# Side-chain replacements in a minibinder against ATP synthase subunit delta

The target is ATP synthase subunit delta from Ignavibacteria.

Target sequence: MSVYRVAYRYANSLFGLLLEKAKDNEALLDETASYVNLVYNTLEASKELRTILKNPVVKQSDKKAILHSIFENKTPKLIIDFIDFVLEKNRQDILKEIMREFLSLYDEKKGILRTRVTTAVEIPEDLKKELKDNLEKVTRKNVIPSYSIDEKILGGFQAQYGDTIIDASVKSQLERLRKKLSEDISLSNN

Starting minibinder sequence: MTRSERFVELVDEFFQNFERLYGGFPEKMRERFLKALIRGILAFIREEMPDLDRESAEKVIELVRKYAGGPQYADVVEEAAEVIREVAREAEQ

This is the structural model for those sequences.
């Protein structure tokens, strides 16, 4: 069974429990997701921690002590209890992936679409807002963009969310131009 | 159809596609992206179209003026005119 499928099952279990507990309490959902994000970011930032969790020679009691020392005073009891459950099942090796899948489920529930936007130059904040608003119109989701700069695209933008790529870059347009000119010339020389 | 004539057709298609892709965007953003597209086309002419004939070069600048109307585009229109004059001068030699 793939890491993704296992991680999804654990994440869905936690998410389902949270939905039952929170019901109409949006603040509890949002608060829990922020703490899951804290756990995810800590694991993402520390290759050493991830390596320790994946190492079968390290005792489970030591893994538990490490995770408690990092998170016990930074996260609610629900999160600590879930980490303990994952440890009990010997699946702490994929704890980062479990947290990532939980955040994906949360985003789906909230209608959130996290979008990577690449531009050739830094754009002003008013243009960022307008781009966000237009992406929200196209996707009908609550877009949370992150911006990066890649001068190699020459102009325009690229937007990526999940497996979807919107490529409105000048680089892409010029590559298409070159290809179409080459194809027509090749055919005429037959 | 010559390579130059085909290039003019493709440039027109690119401007039409630009309007389709960016038609829902604010004018300030469309200005930035259109200028970038024009500058990319001009660089392409210099590097990939040394054989662009005079008639086709004139048609490219007509397309630039058609799609980049208004005083906010004066800089890129002048840039286009300079590139086209360079190409026309070399083609006559």
């Amino acid at each position: 069974m793939s890491v993704y499928r296992v991680a999804y099952r654990y994440a869905n279990s936690l998410f389902g429990l949270l939905l039952e507990k929170a019901k109409d309490n949006e603040a509890l959902l949002d608060e829990t997701a922020s703490y899951v994000n804290l756990v995810y970011n800590t694991l993402e930032a520390s290759k050493e921690l991830r390596t320790i969790l994946k190492n079968p020679v390290v005792k489970q009691s030591d893994k538990k002590a490490i995770l408690h020392s990092i998170f016990e005073n930074k996260t609610p009891k629900l999160i600590i209890d879930f980490i303990d459950f994952v440890l009990e099942k010997n699946r702490q090796d994929i704890l980062k992936e479990i947290m990532r899948e939980f955040l994906s489920l949360y985003d789906e529930k909230k209608g959130i679409l996290r979008t990577r936007v690449t531009t050739a130059v830094e754009i002003p904040e008013d243009l960022k807002k307008e781009l966000k608003d237009n992406l929200e119109k196209v996707t009908r989701k609550n877009v949370i963009p992150s911006y990066s700069i890649d001068e190699k695209i020459l102009g325009g933008f690229q937007a990526q969310y999940g497996d979807t790529i919107i490529d409105a870059s000048v680089k892409s347009q010029l590559e298409r131009l070159r290809k179409k000119l080459s194809e027509d010339i090749s055919l005429s020389n037959n | 159809m010559t390579r130059s004539e085909r290039f003019v057709e493709l440039v027109d298609e690119f401007f039409q596609n630009f309007e389709r892709l960016y038609g829902g965007f604010p004018e300030k953003m469309r200005e930035r992206f259109l200028k970038a597209l024009i500058r990319g086309i001009l660089a392409f002419i210099r590097e990939e179209m040394p054989d662009l004939d005079r008639e086709s070069a004139e048609k490219v600048i007509e397309l630039v003026r058609k799609y980049a109307g208004g005083p906010q585009y004066a800089d890129v229109v002048e840039e286009a005119a300079e590139v086209i004059r360079e190409v026309a001068r070399e083609a006559e030699q």

All structures and outcomes here are computed predictions, untested by experiment.

## Trial 1: F33->L

Binder F33, in helix 2, rests against target G156 and F157. The prediction for F33->L is essentially unaltered binding, so the starting design stays.

Leucine only grazes target G156 and A168, while binder Y22 loses its packing with target F157 and its hydrogen bond to the A168 backbone. These losses carry no evident cost.

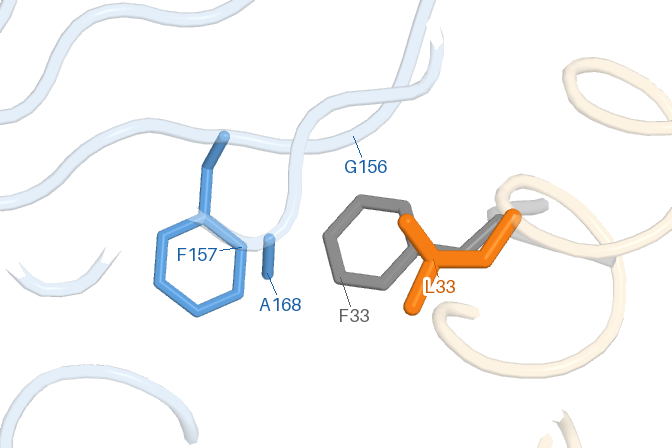
F33->L beside target G156, F157 and A168, with the old side chain gray, the new one orange and target residues blue. Here and below, any dashes link polar atoms that lie close in one sampled model; the text counts only contacts that most of the models share.

## Trial 2: K28->E

Binder K28, in helix 2, forms a salt bridge with target D126 and touches L127. The modelled interaction of the K28->E variant keeps about the strength of the starting design, and lysine stays.

Glutamate still touches target L127 but puts a negative charge near D126. That a charge reversal is tolerated suggests the salt bridge contributes little.

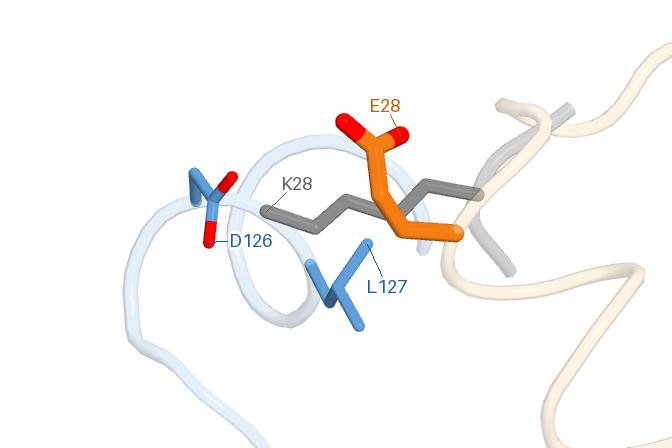
K28->E beside target D126 and L127.

## Trial 3: K28->M

Uncharged methionine now replaces the same lysine next to target D126 and L127. The K28->M variant is expected to bind on par with the starting design and is not kept.

Methionine makes no lasting contact with the target, so even the packing at this position appears dispensable.

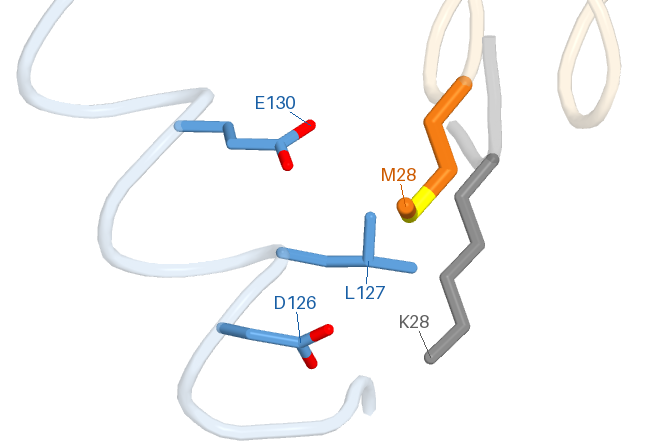
K28->M with target D126, L127 and E130.

## Trial 4: F33->V

Small, branched valine replaces the binder ring that lies against target G156 and F157. For binding to the target, F33->V is predicted to be beneficial, and this variant becomes the best design so far.

Valine retains the contact with target G156. Binder L37 now reaches target V170, although binder M29 and R32 lose their packing with target L131 and L127, respectively. Valine may let helix 2 settle more favorably, in a way the longer leucine does not.

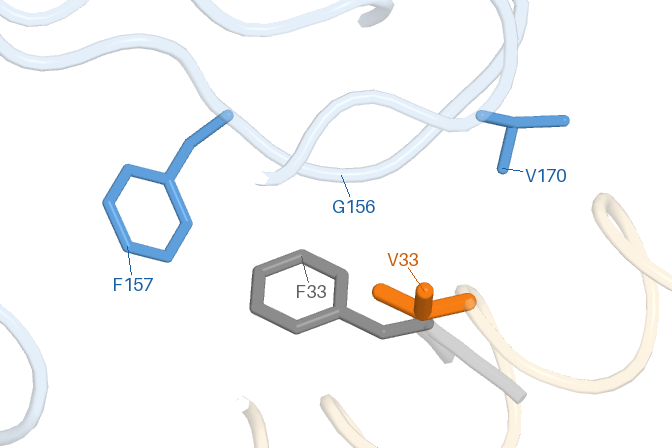
F33->V with target G156, F157 and V170.

## Trial 5: L10->D

Binder L10, in helix 1, sits among target L177, K180 and L181. The computed affinity with L10->D trails far behind that of the best design so far, so leucine stays.

Aspartate forms a salt bridge with target K180, but loses L177 and lies near the negative D184. Binder F7, F14 and Y22 also lose packing, while binder E47 pairs with target R178. The new salt bridges probably cannot repay the cost of placing a charge beside leucines and another acid.

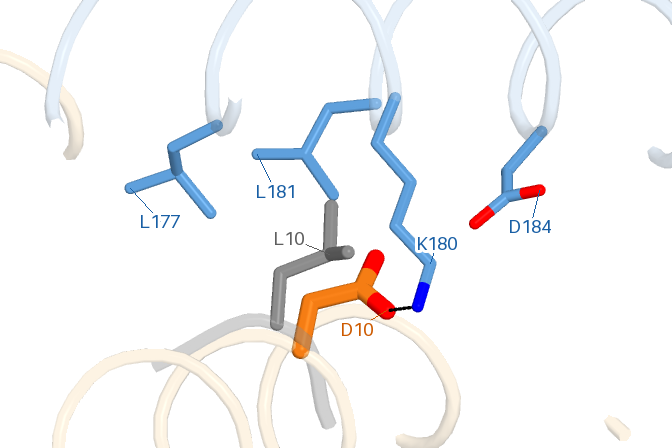
L10->D among target L177, K180, L181 and D184.

## Trial 6: G40->W

Binder G40, in helix 2, makes only glancing contact with target L174. The model predicts severely impaired binding for G40->W, and the replacement is dropped.

The variant cannot be placed reliably on the target, so its contacts are unknown. Plausibly, the helix passes too close to the target here to admit tryptophan.

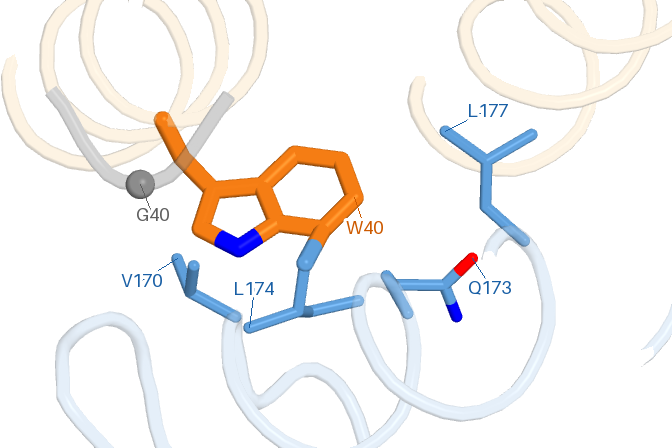
G40->W with target V170, Q173, L174 and L177.

## Trial 7: R3->W and A36->I

Binder R3, in helix 1, leans on target L181 and I185, while binder A36, in helix 2, skims target L154, G155 and V170. With R3->W and A36->I, the modelled interaction loses strength against the best design so far. Neither is kept.

Tryptophan has the same partners as arginine, and isoleucine presses against target G155 and V170. Binder F7 loses target L177, and binder F14 trades target R176 for L174. The added bulk may shift helix 1, but neither replacement can be blamed individually.

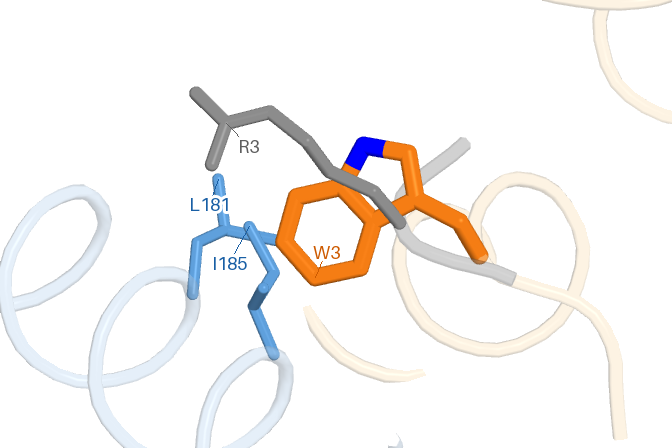
R3->W beside target L181 and I185.

## Trial 8: L21->I

Binder L21, in helix 1, lightly brushes target A168 and Q173. The L21->I variant is expected to bind about as well as the best design so far, so leucine remains.

Isoleucine brushes the same residues. With contact this loose, the branching of the side chain probably matters little.

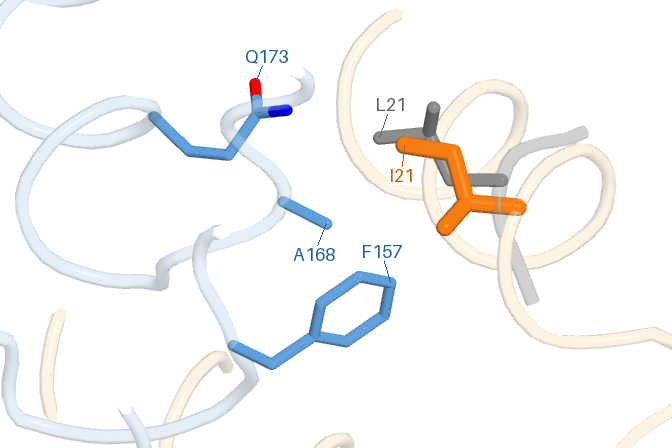
L21->I with target F157, A168 and Q173.

## Trial 9: Y22->R and G40->I

Binder Y22, in helix 1, lies against target F157 and A168 and hydrogen-bonds to the A168 backbone. Binder G40 just reaches target L174. Together, Y22->R and G40->I are predicted to be highly detrimental to binding, and both are discarded.

No dependable bound arrangement emerges. Crowding at position 40 would agree with the tryptophan result, but exchanging a well-placed aromatic ring for a charged side chain could also be responsible.

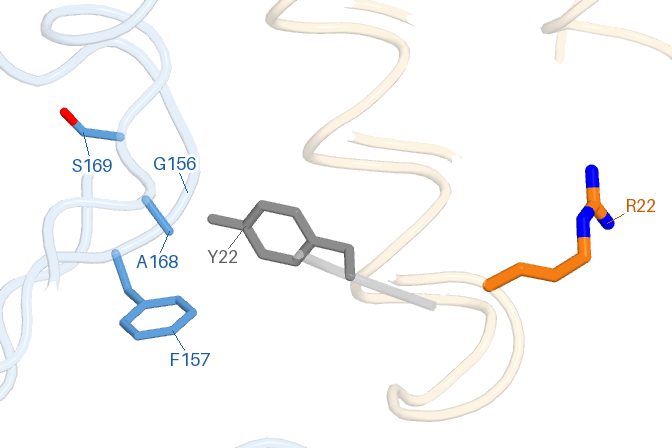
Y22->R, with the variant laid onto the earlier design's pose, near target G156, F157, A168 and S169.

## Trial 10: A36->L

Binder A36, at the edge of contact with target L154, G155 and V170, now changes alone. The predicted affinity with A36->L roughly equals that of the best design so far, and alanine stays.

Despite its size, leucine engages those residues no more closely. Binder F14 again trades target R176 for L174, and binder R3 and R6 lose some packing. The position seems to accommodate a longer side chain without profiting from it.

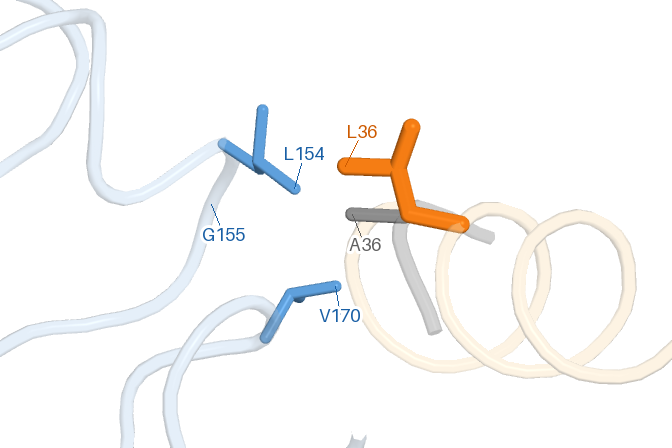
A36->L beside target L154, G155 and V170.

## Trial 11: L10->F

An aromatic ring replaces the binder leucine that contacts target L177, K180 and L181. Model output for L10->F indicates impaired binding, so leucine is retained.

Phenylalanine touches the same residues, while binder F14 loses target R176. Hydrophobicity alone is apparently insufficient here: the rigid ring may fit less well or disturb its neighbor on the helix.

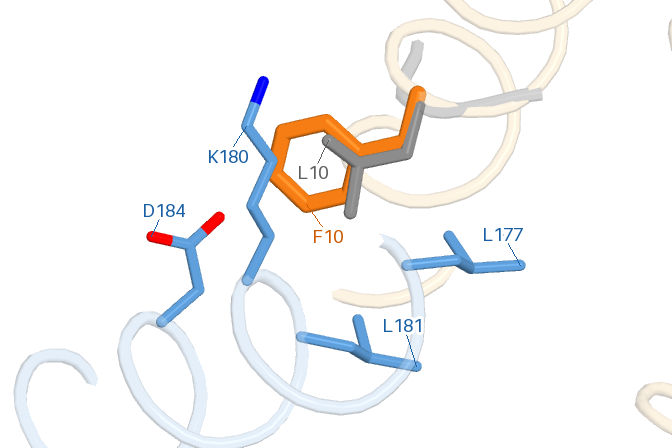
L10->F among target L177, K180, L181 and D184.

## Trial 12: R32->F

Binder R32, in helix 2, has only marginal contact with target E122, I123, P124 and L127. The computed interaction of the R32->F variant stays about as strong as that of the best design so far, and arginine remains.

Phenylalanine settles against target V121, in a loop. This hydrophobic contact may be too peripheral to add much.

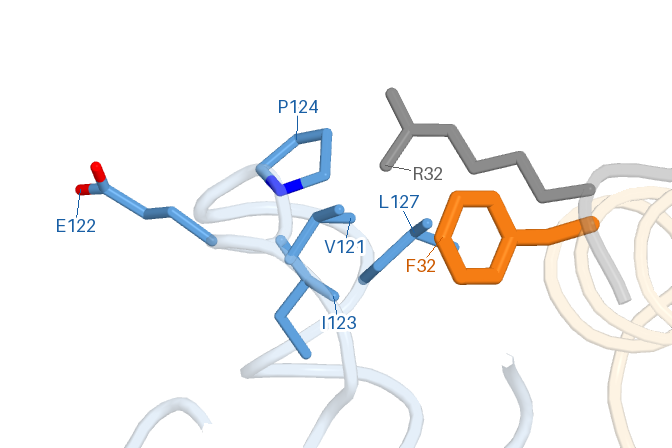
R32->F with target V121, E122, I123, P124 and L127.

## Trial 13: F14->L

Binder F14, in helix 1, lies along target Q173, R176 and L177. The F14->L variant is expected to bind more strongly than the best design so far and takes its place, carrying V33 with it.

Leucine keeps target Q173 and L177 but gives up R176. The contacts alone do not explain the gain; a smaller aliphatic side chain may sit more comfortably against the target helix.

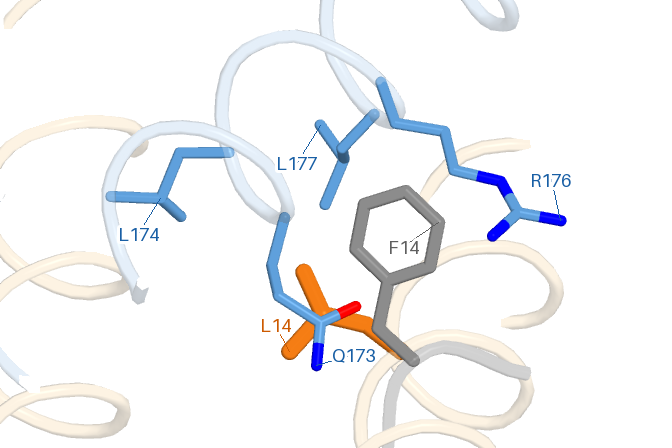
F14->L with target Q173, L174, R176 and L177.

## Trial 14: N17->D

Binder N17, in helix 1, hydrogen-bonds to target Q173. For predicted binding, N17->D is about neutral, and asparagine stays.

Aspartate loses the hydrogen bond and scarcely meets target Q173 or R176, forming no salt bridge with the arginine. The original bond is probably a minor contributor.

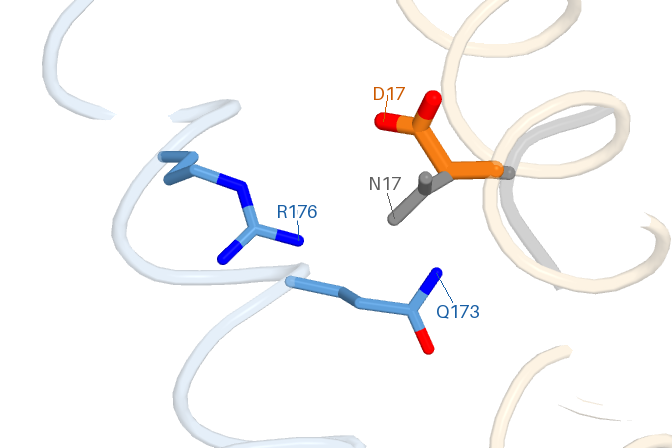
N17->D beside target Q173 and R176.

## Trial 15: F25->Y and G40->A

Binder F25, in the loop between helices 1 and 2, nestles against target L131, N134 and F157, while binder G40 grazes target L174. The modelled affinity with F25->Y and G40->A approximately matches that of the best design so far. Neither is carried forward.

Tyrosine preserves the ring's contacts, and alanine rests against target L174. Unless opposing effects cancel, there seems to be room for a hydroxyl at position 25 and a methyl at position 40.

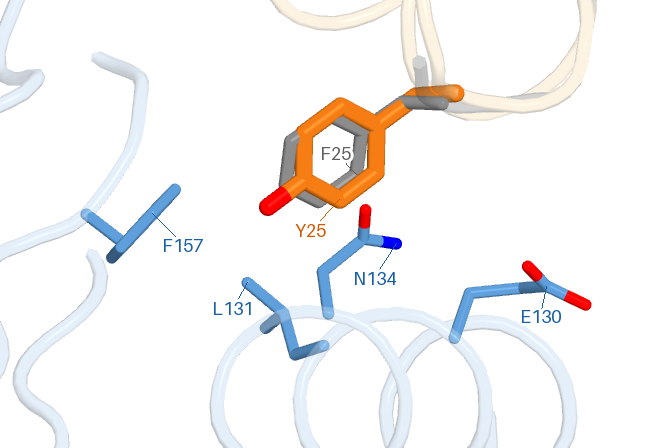
F25->Y with target E130, L131, N134 and F157.

## Trial 16: L10->Q

Polar, uncharged glutamine replaces binder L10 against target L177, K180 and L181. The prediction for L10->Q is largely unchanged binding, so leucine stays.

Glutamine keeps target L177 and K180, although it and binder R3 and R6 no longer pack against target L181. It may be tolerated because it avoids both aspartate's charge and phenylalanine's bulk, though those were tried before F14->L was in place.

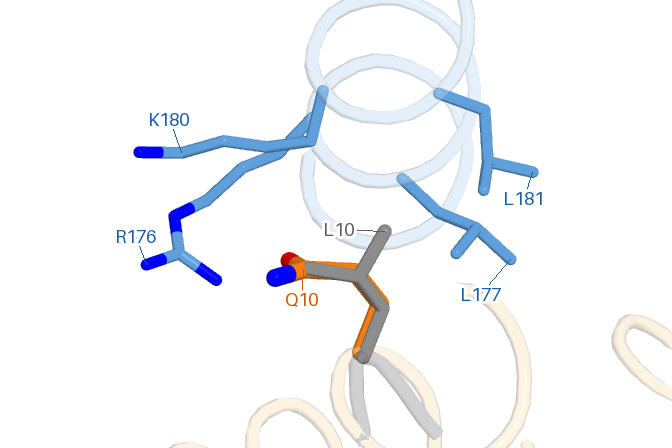
L10->Q among target R176, L177, K180 and L181.

## Trial 17: E13->D and P26->S

Binder E13, in helix 1, forms a salt bridge with target K180, and binder P26, in the loop, touches target E130. With E13->D and P26->S, the predicted interaction gains strength over the best design so far. Both are kept.

The shorter aspartate has no persistent target contact, whereas serine hydrogen-bonds to target E130 through both backbone and side chain. Binder M29 and R32 regain their packing with target L131 and L127. Serine supplies a backbone NH and a hydroxyl that proline lacks, which could explain the gain, but neither replacement is tested alone.

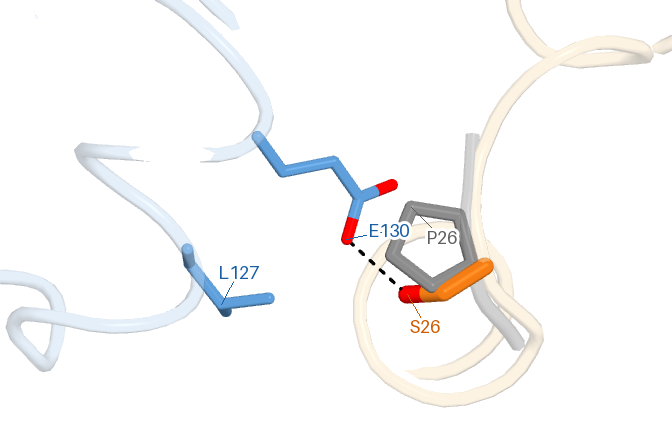
P26->S beside target L127 and E130.

## The final design

The best design overall combines E13->D, F14->L, P26->S and F33->V. It is predicted to bind far better than the starting design, and its interface is modelled with confidence.

Final sequence: MTRSERFVELVDDLFQNFERLYGGFSEKMRERVLKALIRGILAFIREEMPDLDRESAEKVIELVRKYAGGPQYADVVEEAAEVIREVAREAEQ

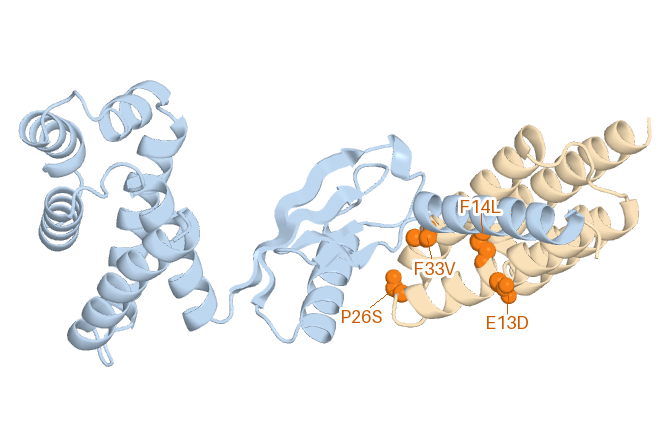
The final complex, with the target pale blue, the binder pale orange and side chains that differ from the start as orange spheres.

## What this target wants from a binder

The predictions favor a largely hydrophobic face against target L177 and L181, supplied by binder F7, L10, L14 and F44 and flanked by R3 and R6. Leucine is preferred to phenylalanine at positions 10 and 14, and position 10 also accepts glutamine.

Around target G156 and F157, the favored design places a compact valine at binder position 33 and aromatic rings at 22 and 25, with binder L37 against target V170. It also offers target E130 hydrogen-bond donors from binder S26, whose benefit is seen only together with D13.

The salt bridges from binder positions 13 and 28 appear dispensable, and the replacements tried singly at 17, 21, 32 and 36 change little. The predictions argue most strongly against aspartate at position 10 and bulk at position 40, where glycine or alanine fits.